# Editing an antibody against a Weeksellaceae dUTPase

The target is deoxyuridine 5'-triphosphate nucleotidohydrolase (dUTPase) from Weeksellaceae: MKVKVINISKHALPEYKTALSAGMDLTANIDAPIELKPLERRLIPTGLSIELPAGYEAQVRPRSGMALKYGLTCLNSPGTIDADYRGEIGVILANVSNEAVTINDGERIAQLVIAKHETVEWEESNALNETERGAGGFGSTGKQ

The starting binder is an antibody Fv with heavy and light variable domains: VH: QVQLLESGAVLARPGTSVKISCKASGFTFKGYAMHWVKQRPGQGLEWIGGNDAYYGYTMYDPKFQGRVTITADTSTSTVFMELSSLRSEDTAVYYCAREERFYFDYWGQGTLVTVSS VL: DIQMTQSPSSLSASVGDRVTITCKASQDIKNGVSWYQQKPEKAPKSLIYYASNLADGVPSRFSGSGSGTDYTLTISSLQPEDFATYYCLQRGSNPATFGGGTKVEIK

In silico complex, binder last:
């Protein structure tokens, strides 16, 4: 699917690394390095704005390498970007480690996943259907 | 219809504070950043700062930081700017503007703040 | 901070003239420039965003071009309602900065 994007950053657009990748790396677009002390959080700009079609969201998720090596996560993971949002995509990066971490311009600080979603209309009810899981008591899978 | 309605003109004394407002309508307030722009009489436009209601984040031009506080009330779709320790050079029209895709697509009518001794 | 040097500061022109206004950024802003028109005692109005995209409802005689550090607003055939002051704005870096403005006057 095509998604319109405006890139005012110093960096190239995010890319899928392989044909089967679910996400693309987001890069920091900052004028100077940012130090994140232990337990500190910061909104990191990306210089990107996108136009998602109706029925789709974008999710900002931690990168596994940054999480494992540096203890960096996206504090609001997954950060939801609604289809009517036209502002700058930001990354709320948090340091959950015991050591300060420096974020440099152009570093890959998060991943972006484009996903289809549903919306619901609630139907209020006084009963729900039983299932084998729910009907069978403690942890059993009941038999018909 | 997108509309940005600013509060009325203010006459203030040097050393005091002023708080002005910008009420938004016709769009989902939390989806946009709102900015304040200063224009002194006969002068150009100067960015002060803004509030991104989506992230709850406020940004400032460093030369105003410490004297300006920008806040937002999402329940009333209103962005505020408070300017303290007023000086004569703070006499200006103050515009609010909505940001979409890194440009200011809609502007308020402007609020004149006059600082006189 | 990115400096936006806008030129000329003023110009005189006649209805029907082609008008060109330039902004030079102190560093590459990657098309993160927008253009605004302001008439006396009125709020600015957006004309161009992302260097070359026409804002909604703006007449096609307005166009934007440029890349890198050098950007241009062009009015292909000046109309009576186009006598105003024009500003560029960069959003490539915070703080956002405006050019000094160009006053377009009747010759």
């Amino acid at each position: 699917m095509k998604v319109k994007v405006i890139n005012i950053s110093k960096h190239a657009l995010p890319e899928y690394k392989t044909a089967l990748s679910a996400g693309m790396d987001l890069t920091a677009n900052i004028d100077a390095p940012i130090e994140l002390k232990p337990l500190e959080r910061r909104l990191i700009p990306t210089g990107l704005s996108i136009e998602l079609p109706a029925g789709y969201e974008a999710q900002v998720r931690p990168r596994s390498g940054m999480a494992l090596k540096y203890g960096l996560t996206c504090l609001n993971s997954p950060g939801t970007i609604d289809a009517d949002y036209r502002g700058e995509i930001g990354v709320i990066l948090a340091n959950v480690s015991n050591e300060a971490v420096t974020i440099n311009d152009g570093e890959r600080i998060a991943q972006l996943v484009i996903a289809k979603h549903e919306t619901v209309e609630w139907e209020e009810s006084n009963a729900l259907n039983e299932t084998e899981r729910g009907a069978g008591g403690f942890g059993s899978t009941g038999k018909q | 219809q997108v509309q940005l309605l600013e509060s009325g003109a203010v006459l203030a004394r040097p050393g005091t504070s002023v708080k002005i407002s910008c009420k938004a309508s016709g769009f989902t307030f939390k989806g946009y950043a709102m900015h304040w722009v200063k224009q002194r009489p006969g002068q150009g436009l100067e960015w002060i700062g803004g509030n991104d209601a989506y992230y709850g984040y406020t940004m400032y031009d460093p030369k105003f930081q410490g004297r300006v506080t920008i806040t937002a009330d999402t329940s009333t779709s209103t962005v505020f700017m408070e300017l303290s320790s007023l000086r004569s050079e703070d006499t200006a029209v103050y515009y609010c503007a909505r940001e979409e895709r890194f440009y200011f697509d809609y502007w308020g009518q402007g609020t004149l703040v006059t600082v006189s001794s | 901070d990115i400096q936006m040097t806008q030129s000329p500061s003023s110009l005189s022109a006649s209805v029907g003239d082609r008008v060109t206004i330039t902004c030079k950024a102190s560093q590459d802003i990657k098309n993160g420039v927008s253009w605004y028109q302001q008439k006396p005692e009125k709020a600015p109005k957006s004309l161009i965003y992302y260097a070359s995209n026409l804002a909604d409802g703006v007449p096609s005689r307005f166009s934007g071009s440029g890349s890198g550090t050098d950007y241009t607003l062009t009015i292909s055939s000046l109309q009576p309602e186009d006598f105003a002051t024009y500003y560029c704005l960069q959003r490539g870096s915070n703080p956002a900065t405006f050019g000094g403005g160009t006053k377009v006057e009747i010759k």

Numbering runs sequentially along each chain and follows no antibody scheme. Binder residues are marked heavy or light. All the structures and binding outcomes here come from a computational model, and none is measured.

The site spans strands and loops of the target. Heavy CDR-H2 meets target L43, T80, Y85, G90 and I92, while heavy CDR-H3 lies against I6, I8, G47 to S49, R86 and E88. The light chain reaches target I6 to I8, K10 and D31. Each candidate is made from the best design so far, the baseline, and compared with it.

## Heavy E100->A and F102->N

In CDR-H3, heavy E100 rests against target R86, and heavy F102 covers target I6, I8, G47, L48, S49 and E88. What happens when they become alanine and asparagine?

The candidate is predicted to bind far worse, and the model cannot place it reliably. Losing a ring from a hydrophobic patch is a plausible cause, although the two edits cannot be separated. Neither is kept.

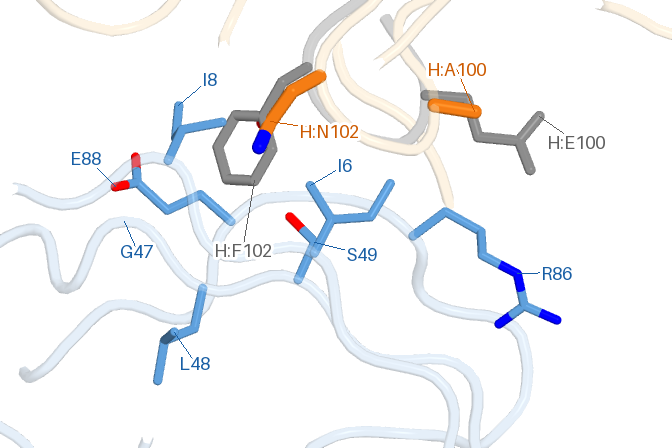
Heavy F102->N and E100->A, with old side chains in gray, new ones in orange, and target residues including I6, I8 and R86 in blue. Dashes in these pictures mark polar contacts in a single prediction; the description keeps to bonds found in a majority of the models.

## Heavy G31->W, light G32->S and light R91->L

Heavy G31 in CDR-H1 grazes target Y85, while light G32 in CDR-L1 and light R91 in CDR-L3 just reach target I8. How do tryptophan, serine and leucine fare in their places?

Predicted affinity decreases sharply, so the baseline stands. No dependable arrangement emerges to show why. Replacing a glycine can crowd a loop or strain its backbone, but any of these edits could be responsible.

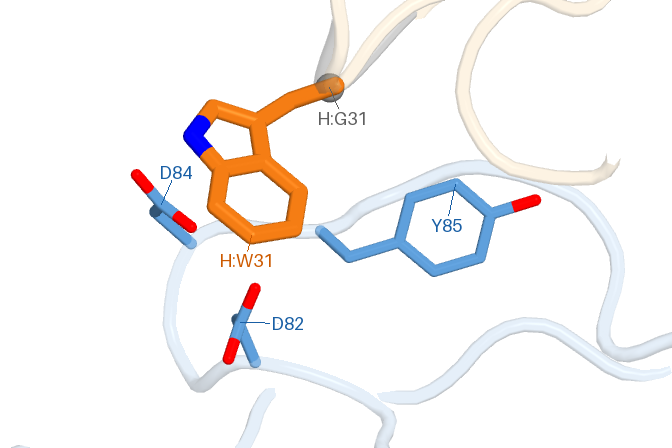
Heavy G31->W, laid onto the earlier design's pose, near target D82, D84 and Y85.

## Heavy F102->W

Heavy F102 sits among target I6, I8, G47 to S49 and E88. What does a larger aromatic ring do there?

This single edit is predicted to bind much worse and is dropped. The binding geometry becomes uncertain. Aromatic character alone seems insufficient, probably because a space that suits phenylalanine cannot take the wider indole.

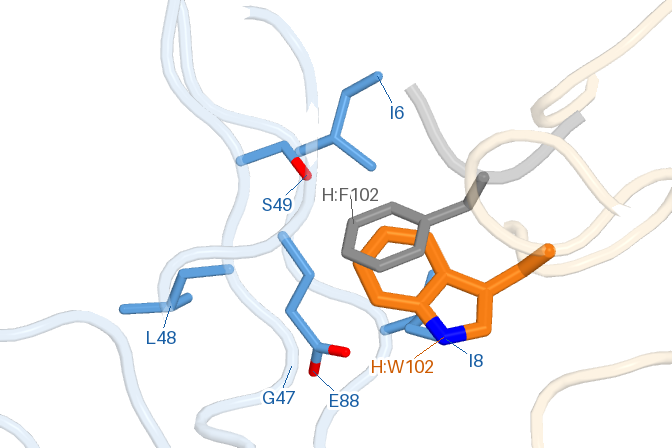
Heavy F102->W among target I6, I8, G47, L48, S49 and E88.

## Heavy Y55->I

In CDR-H2, heavy Y55 lies against target L43, G90 and I92 and hydrogen-bonds to the G90 backbone. Can isoleucine take over?

Predicted affinity decreases greatly, and tyrosine stays. There is no trustworthy complex to inspect, but isoleucine is shorter and has no hydroxyl, so it presumably cannot both cover the patch and bond to the backbone.

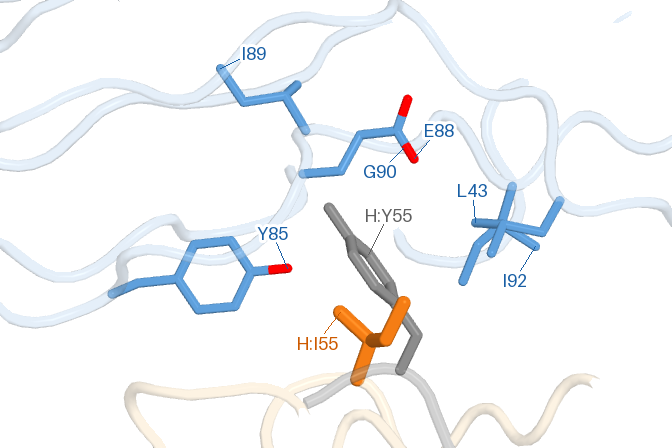
Heavy Y55->I near target L43, G90 and I92.

## Heavy Y32->F and light K30->R

Heavy Y32 in CDR-H1 has no consistent target contact, and light K30 in CDR-L1 leans on target I8 and K10. What comes of two conservative edits?

The candidate is predicted to bind better and becomes the baseline. Light R30 keeps both contacts and adds target S9, with a hydrogen bond to its backbone. Heavy F32 still makes no steady contact. Arginine's longer reach and extra hydrogen-bond donors may explain the gain, though neither edit is tested alone.

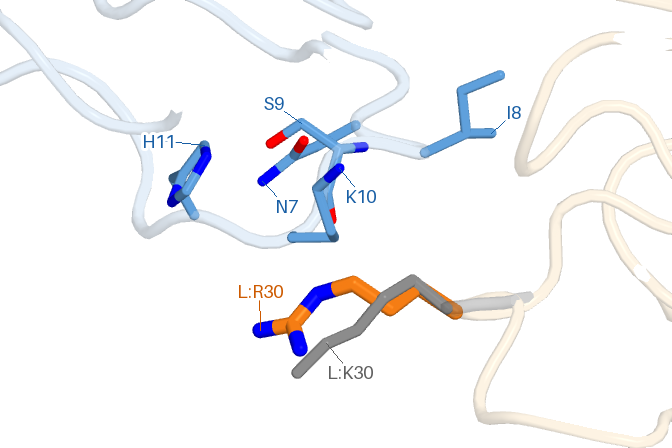
Light K30->R beside target I8, S9 and K10.

## Heavy Y55->S

Heavy Y55 spans target L43, G90 and I92 and bonds to the G90 backbone. What if it keeps a hydroxyl but gives up the ring?

Predicted affinity decreases steeply, and the edit is discarded. Heavy S55 retains only target L43. Elsewhere, heavy Y54 loses its packing with target Y85, and light R30 with target I8. The ring likely carries the hydroxyl out to its partner and helps steady the wider interface.

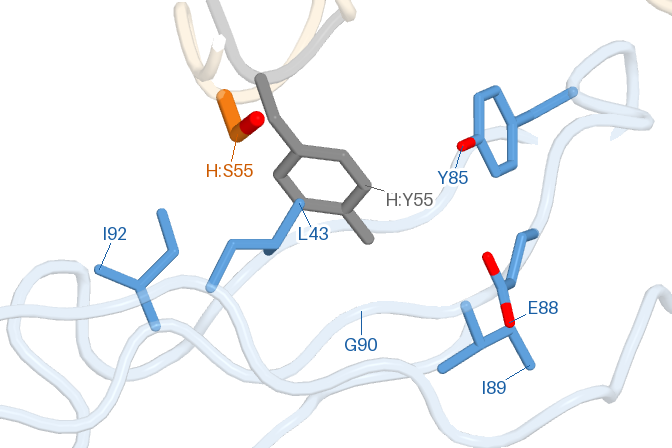
Heavy Y55->S with target L43, Y85, G90 and I92.

## Heavy D52->N

Heavy D52 in CDR-H2 only brushes target Y85. Does exchanging its acid for an amide matter?

Predicted affinity increases, and the edit joins the baseline. Heavy N52 makes the same glancing contact, so contacts do not explain the gain. One possibility is that a neutral group costs less than a charge to shield from water.

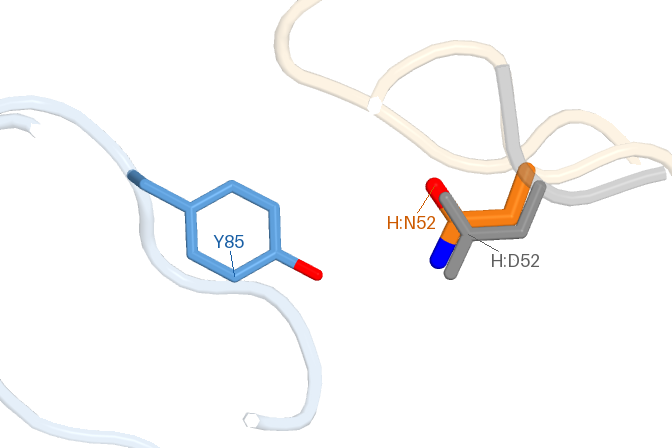
Heavy D52->N next to target Y85.

## Heavy N52->E and light Y50->W

Heavy N52 skims target Y85. In CDR-L2, light Y50 lies along target I6, N7 and I8 and hydrogen-bonds to the N7 backbone. How does the interface respond when both grow?

The pair is predicted to bind far worse, with no reliable placement, and is set aside. Restoring a negative charge at heavy 52 may undo the earlier gain, or the tryptophan may be too bulky.

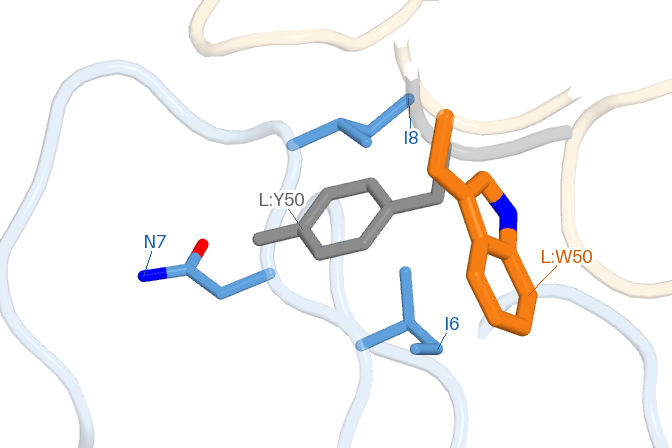
Light Y50->W alongside target I6, N7 and I8.

## Heavy N52->G and light G32->L

Heavy N52 has only marginal contact with target Y85, as does light G32 with target I8. What follows from removing one side chain and adding another?

Predicted affinity decreases by a wide margin, leaving the baseline as it is. The model finds no convincing complex. Glycine might loosen CDR-H2, and leucine might crowd target I8, but their effects are confounded.

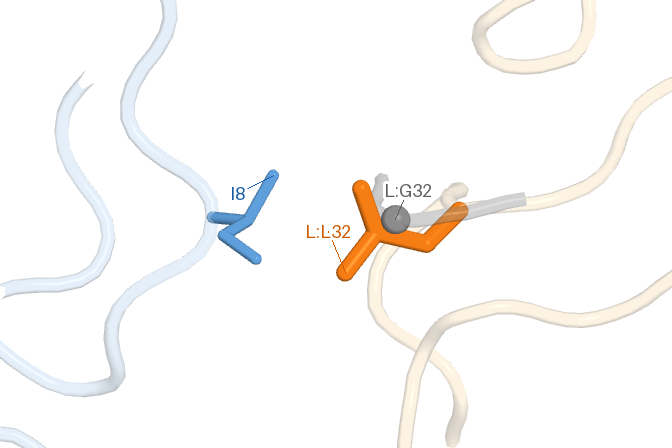
Light G32->L beside target I8.

## Heavy Y54->H

In CDR-H2, heavy Y54 rests on target Y85 and hydrogen-bonds to the backbone of target T80 and D82. How does a smaller ring compare?

Predicted affinity is about unchanged, and the baseline keeps tyrosine. Heavy H54 holds the Y85 contact without either hydrogen bond, which suggests that those bonds contribute little overall.

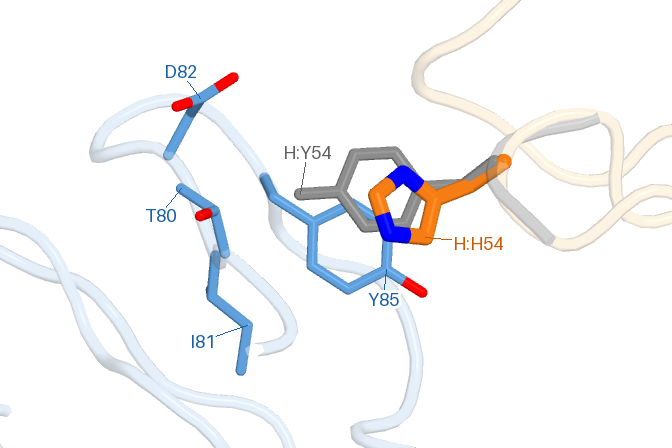
Heavy Y54->H near target T80, D82 and Y85.

## Heavy Y54->I

And what if heavy Y54, with its contacts to target T80, D82 and Y85, becomes a branched aliphatic residue?

This candidate is predicted to bind worse and is not retained. Like histidine, heavy I54 touches target Y85 and lacks the hydrogen bonds. The difference may be shape, with a flat ring fitting against Y85 better than a branched chain does.

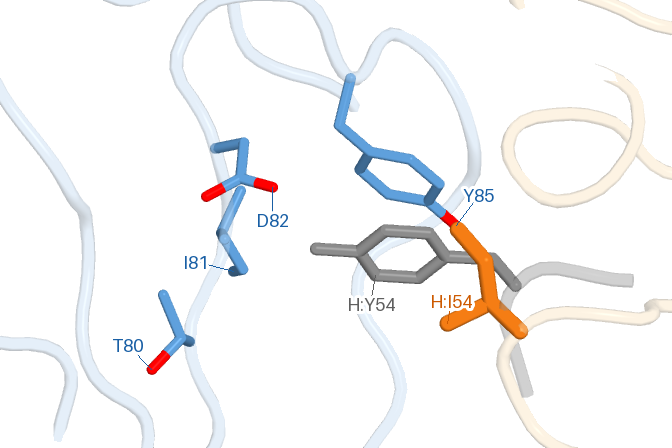
Heavy Y54->I near target T80, D82 and Y85.

## Heavy E100->N, heavy R101->M and light G32->A

Heavy E100 contacts target R86. Heavy R101 touches target I6 and R86 and shares a backbone-to-backbone hydrogen bond with R86, while light G32 grazes target I8. What happens when CDR-H3 sheds two charges and CDR-L1 adds a methyl group?

The candidate is predicted to bind far better, and all three edits enter the baseline. Heavy N100 stays against target R86. Heavy M101 keeps the arginine's contacts and adds target S49 and I50, and light A32 now sits firmly against target I8. Farther off, heavy T28 touches and hydrogen-bonds to target D84, and the backbones of heavy G31 and target R86 form a hydrogen bond, although light Y49 leaves target I6.

Methionine plausibly suits the nonpolar surface around target I6 while removing a positive charge beside R86, and alanine may fill a small gap. The credit belongs to the set, since no edit is isolated.

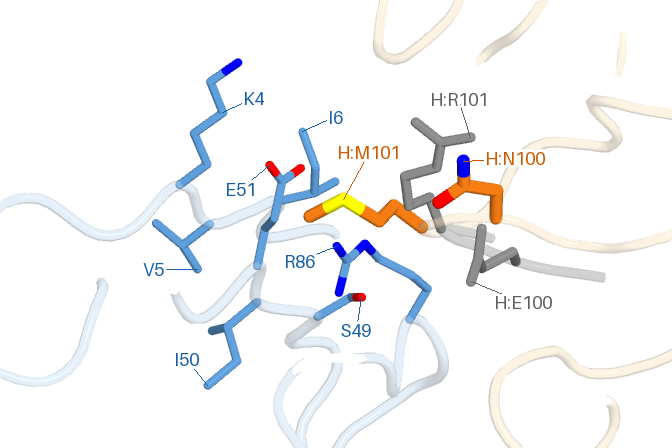
Heavy R101->M and E100->N with target I6, S49, I50 and R86.

## Heavy Y54->H on the new baseline

Heavy Y54 still meets target Y85 and bonds to the T80 and D82 backbone. Does histidine behave differently now that other loops have changed?

Once more, predicted affinity holds roughly level, and tyrosine remains. Heavy H54 keeps only target Y85, supporting the idea that the ring matters more than the hydroxyl here.

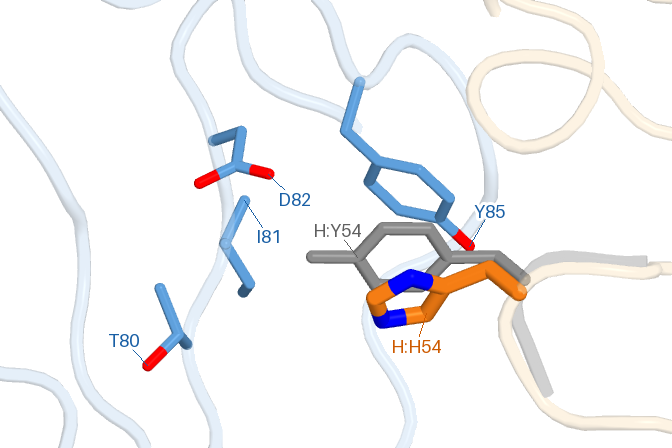
Heavy Y54->H with target T80, I81, D82 and Y85.

## Heavy Y55->N, heavy Y57->R and light Y50->H

Heavy Y55 covers target L43, G90 and I92, its CDR-H2 neighbor heavy Y57 touches L43, and light Y50 lines target I6 to I8. What do more polar residues make of these surfaces?

Predicted affinity decreases markedly, and none is carried forward. Heavy R57 keeps target L43 and forms a salt bridge with target E88. However, heavy N55 merely brushes target L43 and Y85, and light H50 retains only target I6. The salt bridge apparently cannot offset the lost packing and backbone hydrogen bonds.

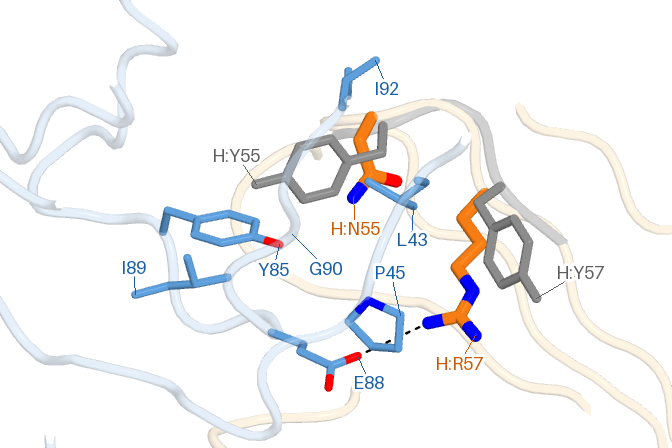
Heavy Y55->N and Y57->R near target L43, E88, G90 and I92.

## Heavy Y55->R

Arginine is long and donates hydrogen bonds. Can it stand in for heavy Y55 against target L43, G90 and I92?

It is predicted to bind much worse, so the baseline holds. Heavy R55 does bond to the target G90 backbone, but the packing disappears, and heavy M101 loses target I50. The hydrogen bond seems inadequate without a ring over the hydrophobic surface.

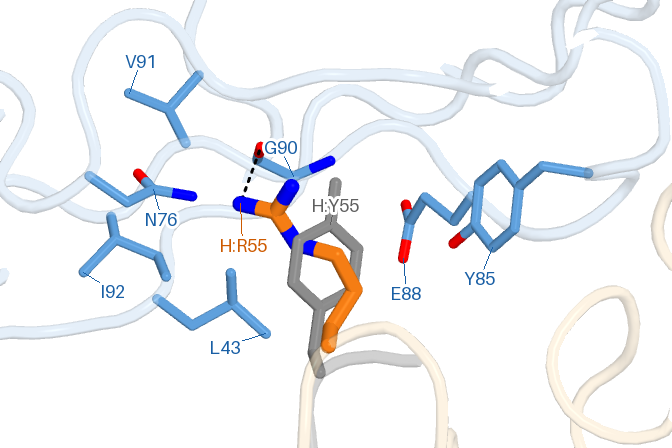
Heavy Y55->R beside target L43, G90 and I92.

## Heavy F32->W and F102->S

In this baseline, heavy F32 lies against target R86, and heavy F102 still covers target I6, I8, G47 to S49 and E88. What results from enlarging the first and shrinking the second?

Predicted affinity decreases heavily, and both edits are dropped. Heavy W32 keeps target R86, but heavy S102 reaches only target I8. Heavy T28 also loses target D84, and heavy G31 loses its bond to R86. An uncovered hydrophobic patch is a likely cause, and tryptophan may also displace CDR-H1.

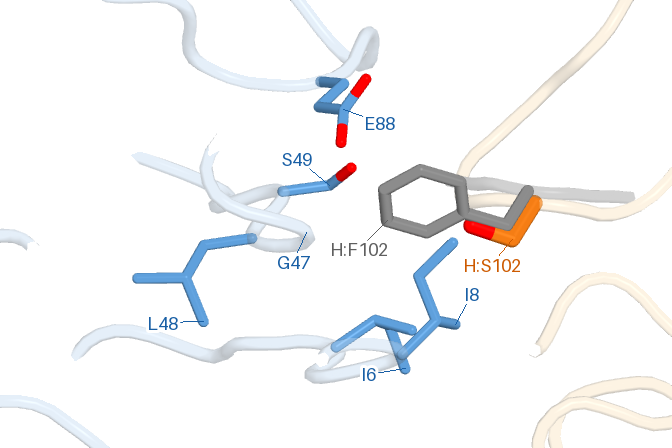
Heavy F102->S among target I6, I8, S49 and E88.

## Light Y50->L

Light Y50 runs along target I6, N7 and I8, bonding to the N7 backbone. How does leucine do in its place?

The candidate is predicted to bind about as well as the baseline, which stays. Light L50 touches only target I6, and heavy M101 loses target S49, I50 and its backbone bond with R86. The contacts do not explain why these losses cost so little.

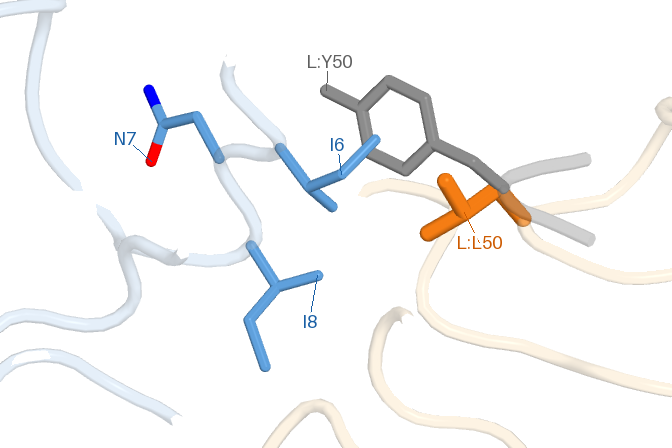
Light Y50->L alongside target I6, N7 and I8.

## The resulting design

The best design carries heavy Y32->F, D52->N, E100->N and R101->M with light K30->R and G32->A. It is predicted to bind far better than the start, through a confidently modelled interface in which heavy N52 also hydrogen-bonds to target Y85.

Its sequence is: VH: QVQLLESGAVLARPGTSVKISCKASGFTFKGFAMHWVKQRPGQGLEWIGGNNAYYGYTMYDPKFQGRVTITADTSTSTVFMELSSLRSEDTAVYYCARENMFYFDYWGQGTLVTVSS VL: DIQMTQSPSSLSASVGDRVTITCKASQDIRNAVSWYQQKPEKAPKSLIYYASNLADGVPSRFSGSGSGTDYTLTISSLQPEDFATYYCLQRGSNPATFGGGTKVEIK

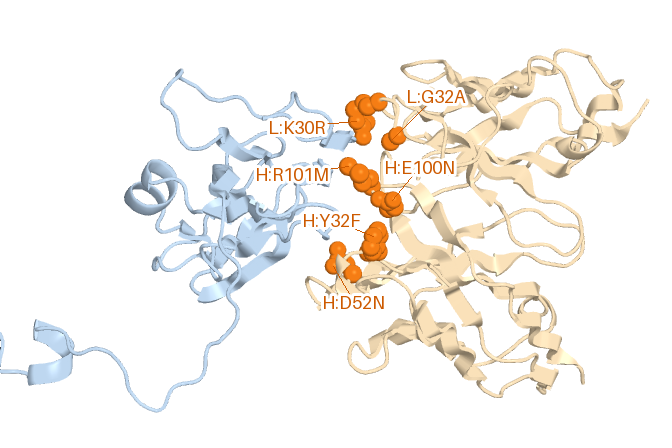
The whole final complex, with the target in pale blue, the binder in pale orange, and side chains that differ from the start as orange spheres.

## What does this target want from a binder?

The predictions favor two aromatic anchors: phenylalanine at heavy 102, over target I6, I8 and G47 to S49, and tyrosine at heavy 55, covering target L43 and I92 while bonding to the G90 backbone. Every candidate that alters either is predicted to bind far worse.

Around these anchors, the predictions favor neutral asparagine at heavy 52 and, as a set, asparagine at heavy 100, methionine at heavy 101 and alanine at light 32, facing target R86, I6 and I8. Arginine at light 30, reaching the target S9 backbone, is favored together with phenylalanine at heavy 32. Heavy 54 appears to want a ring against target Y85, either tyrosine or histidine, while light 50 tolerates leucine.

The same predictions argue against enlarging heavy 102, putting an acid at heavy 52, or giving up an anchor's hydrophobic packing for a polar contact.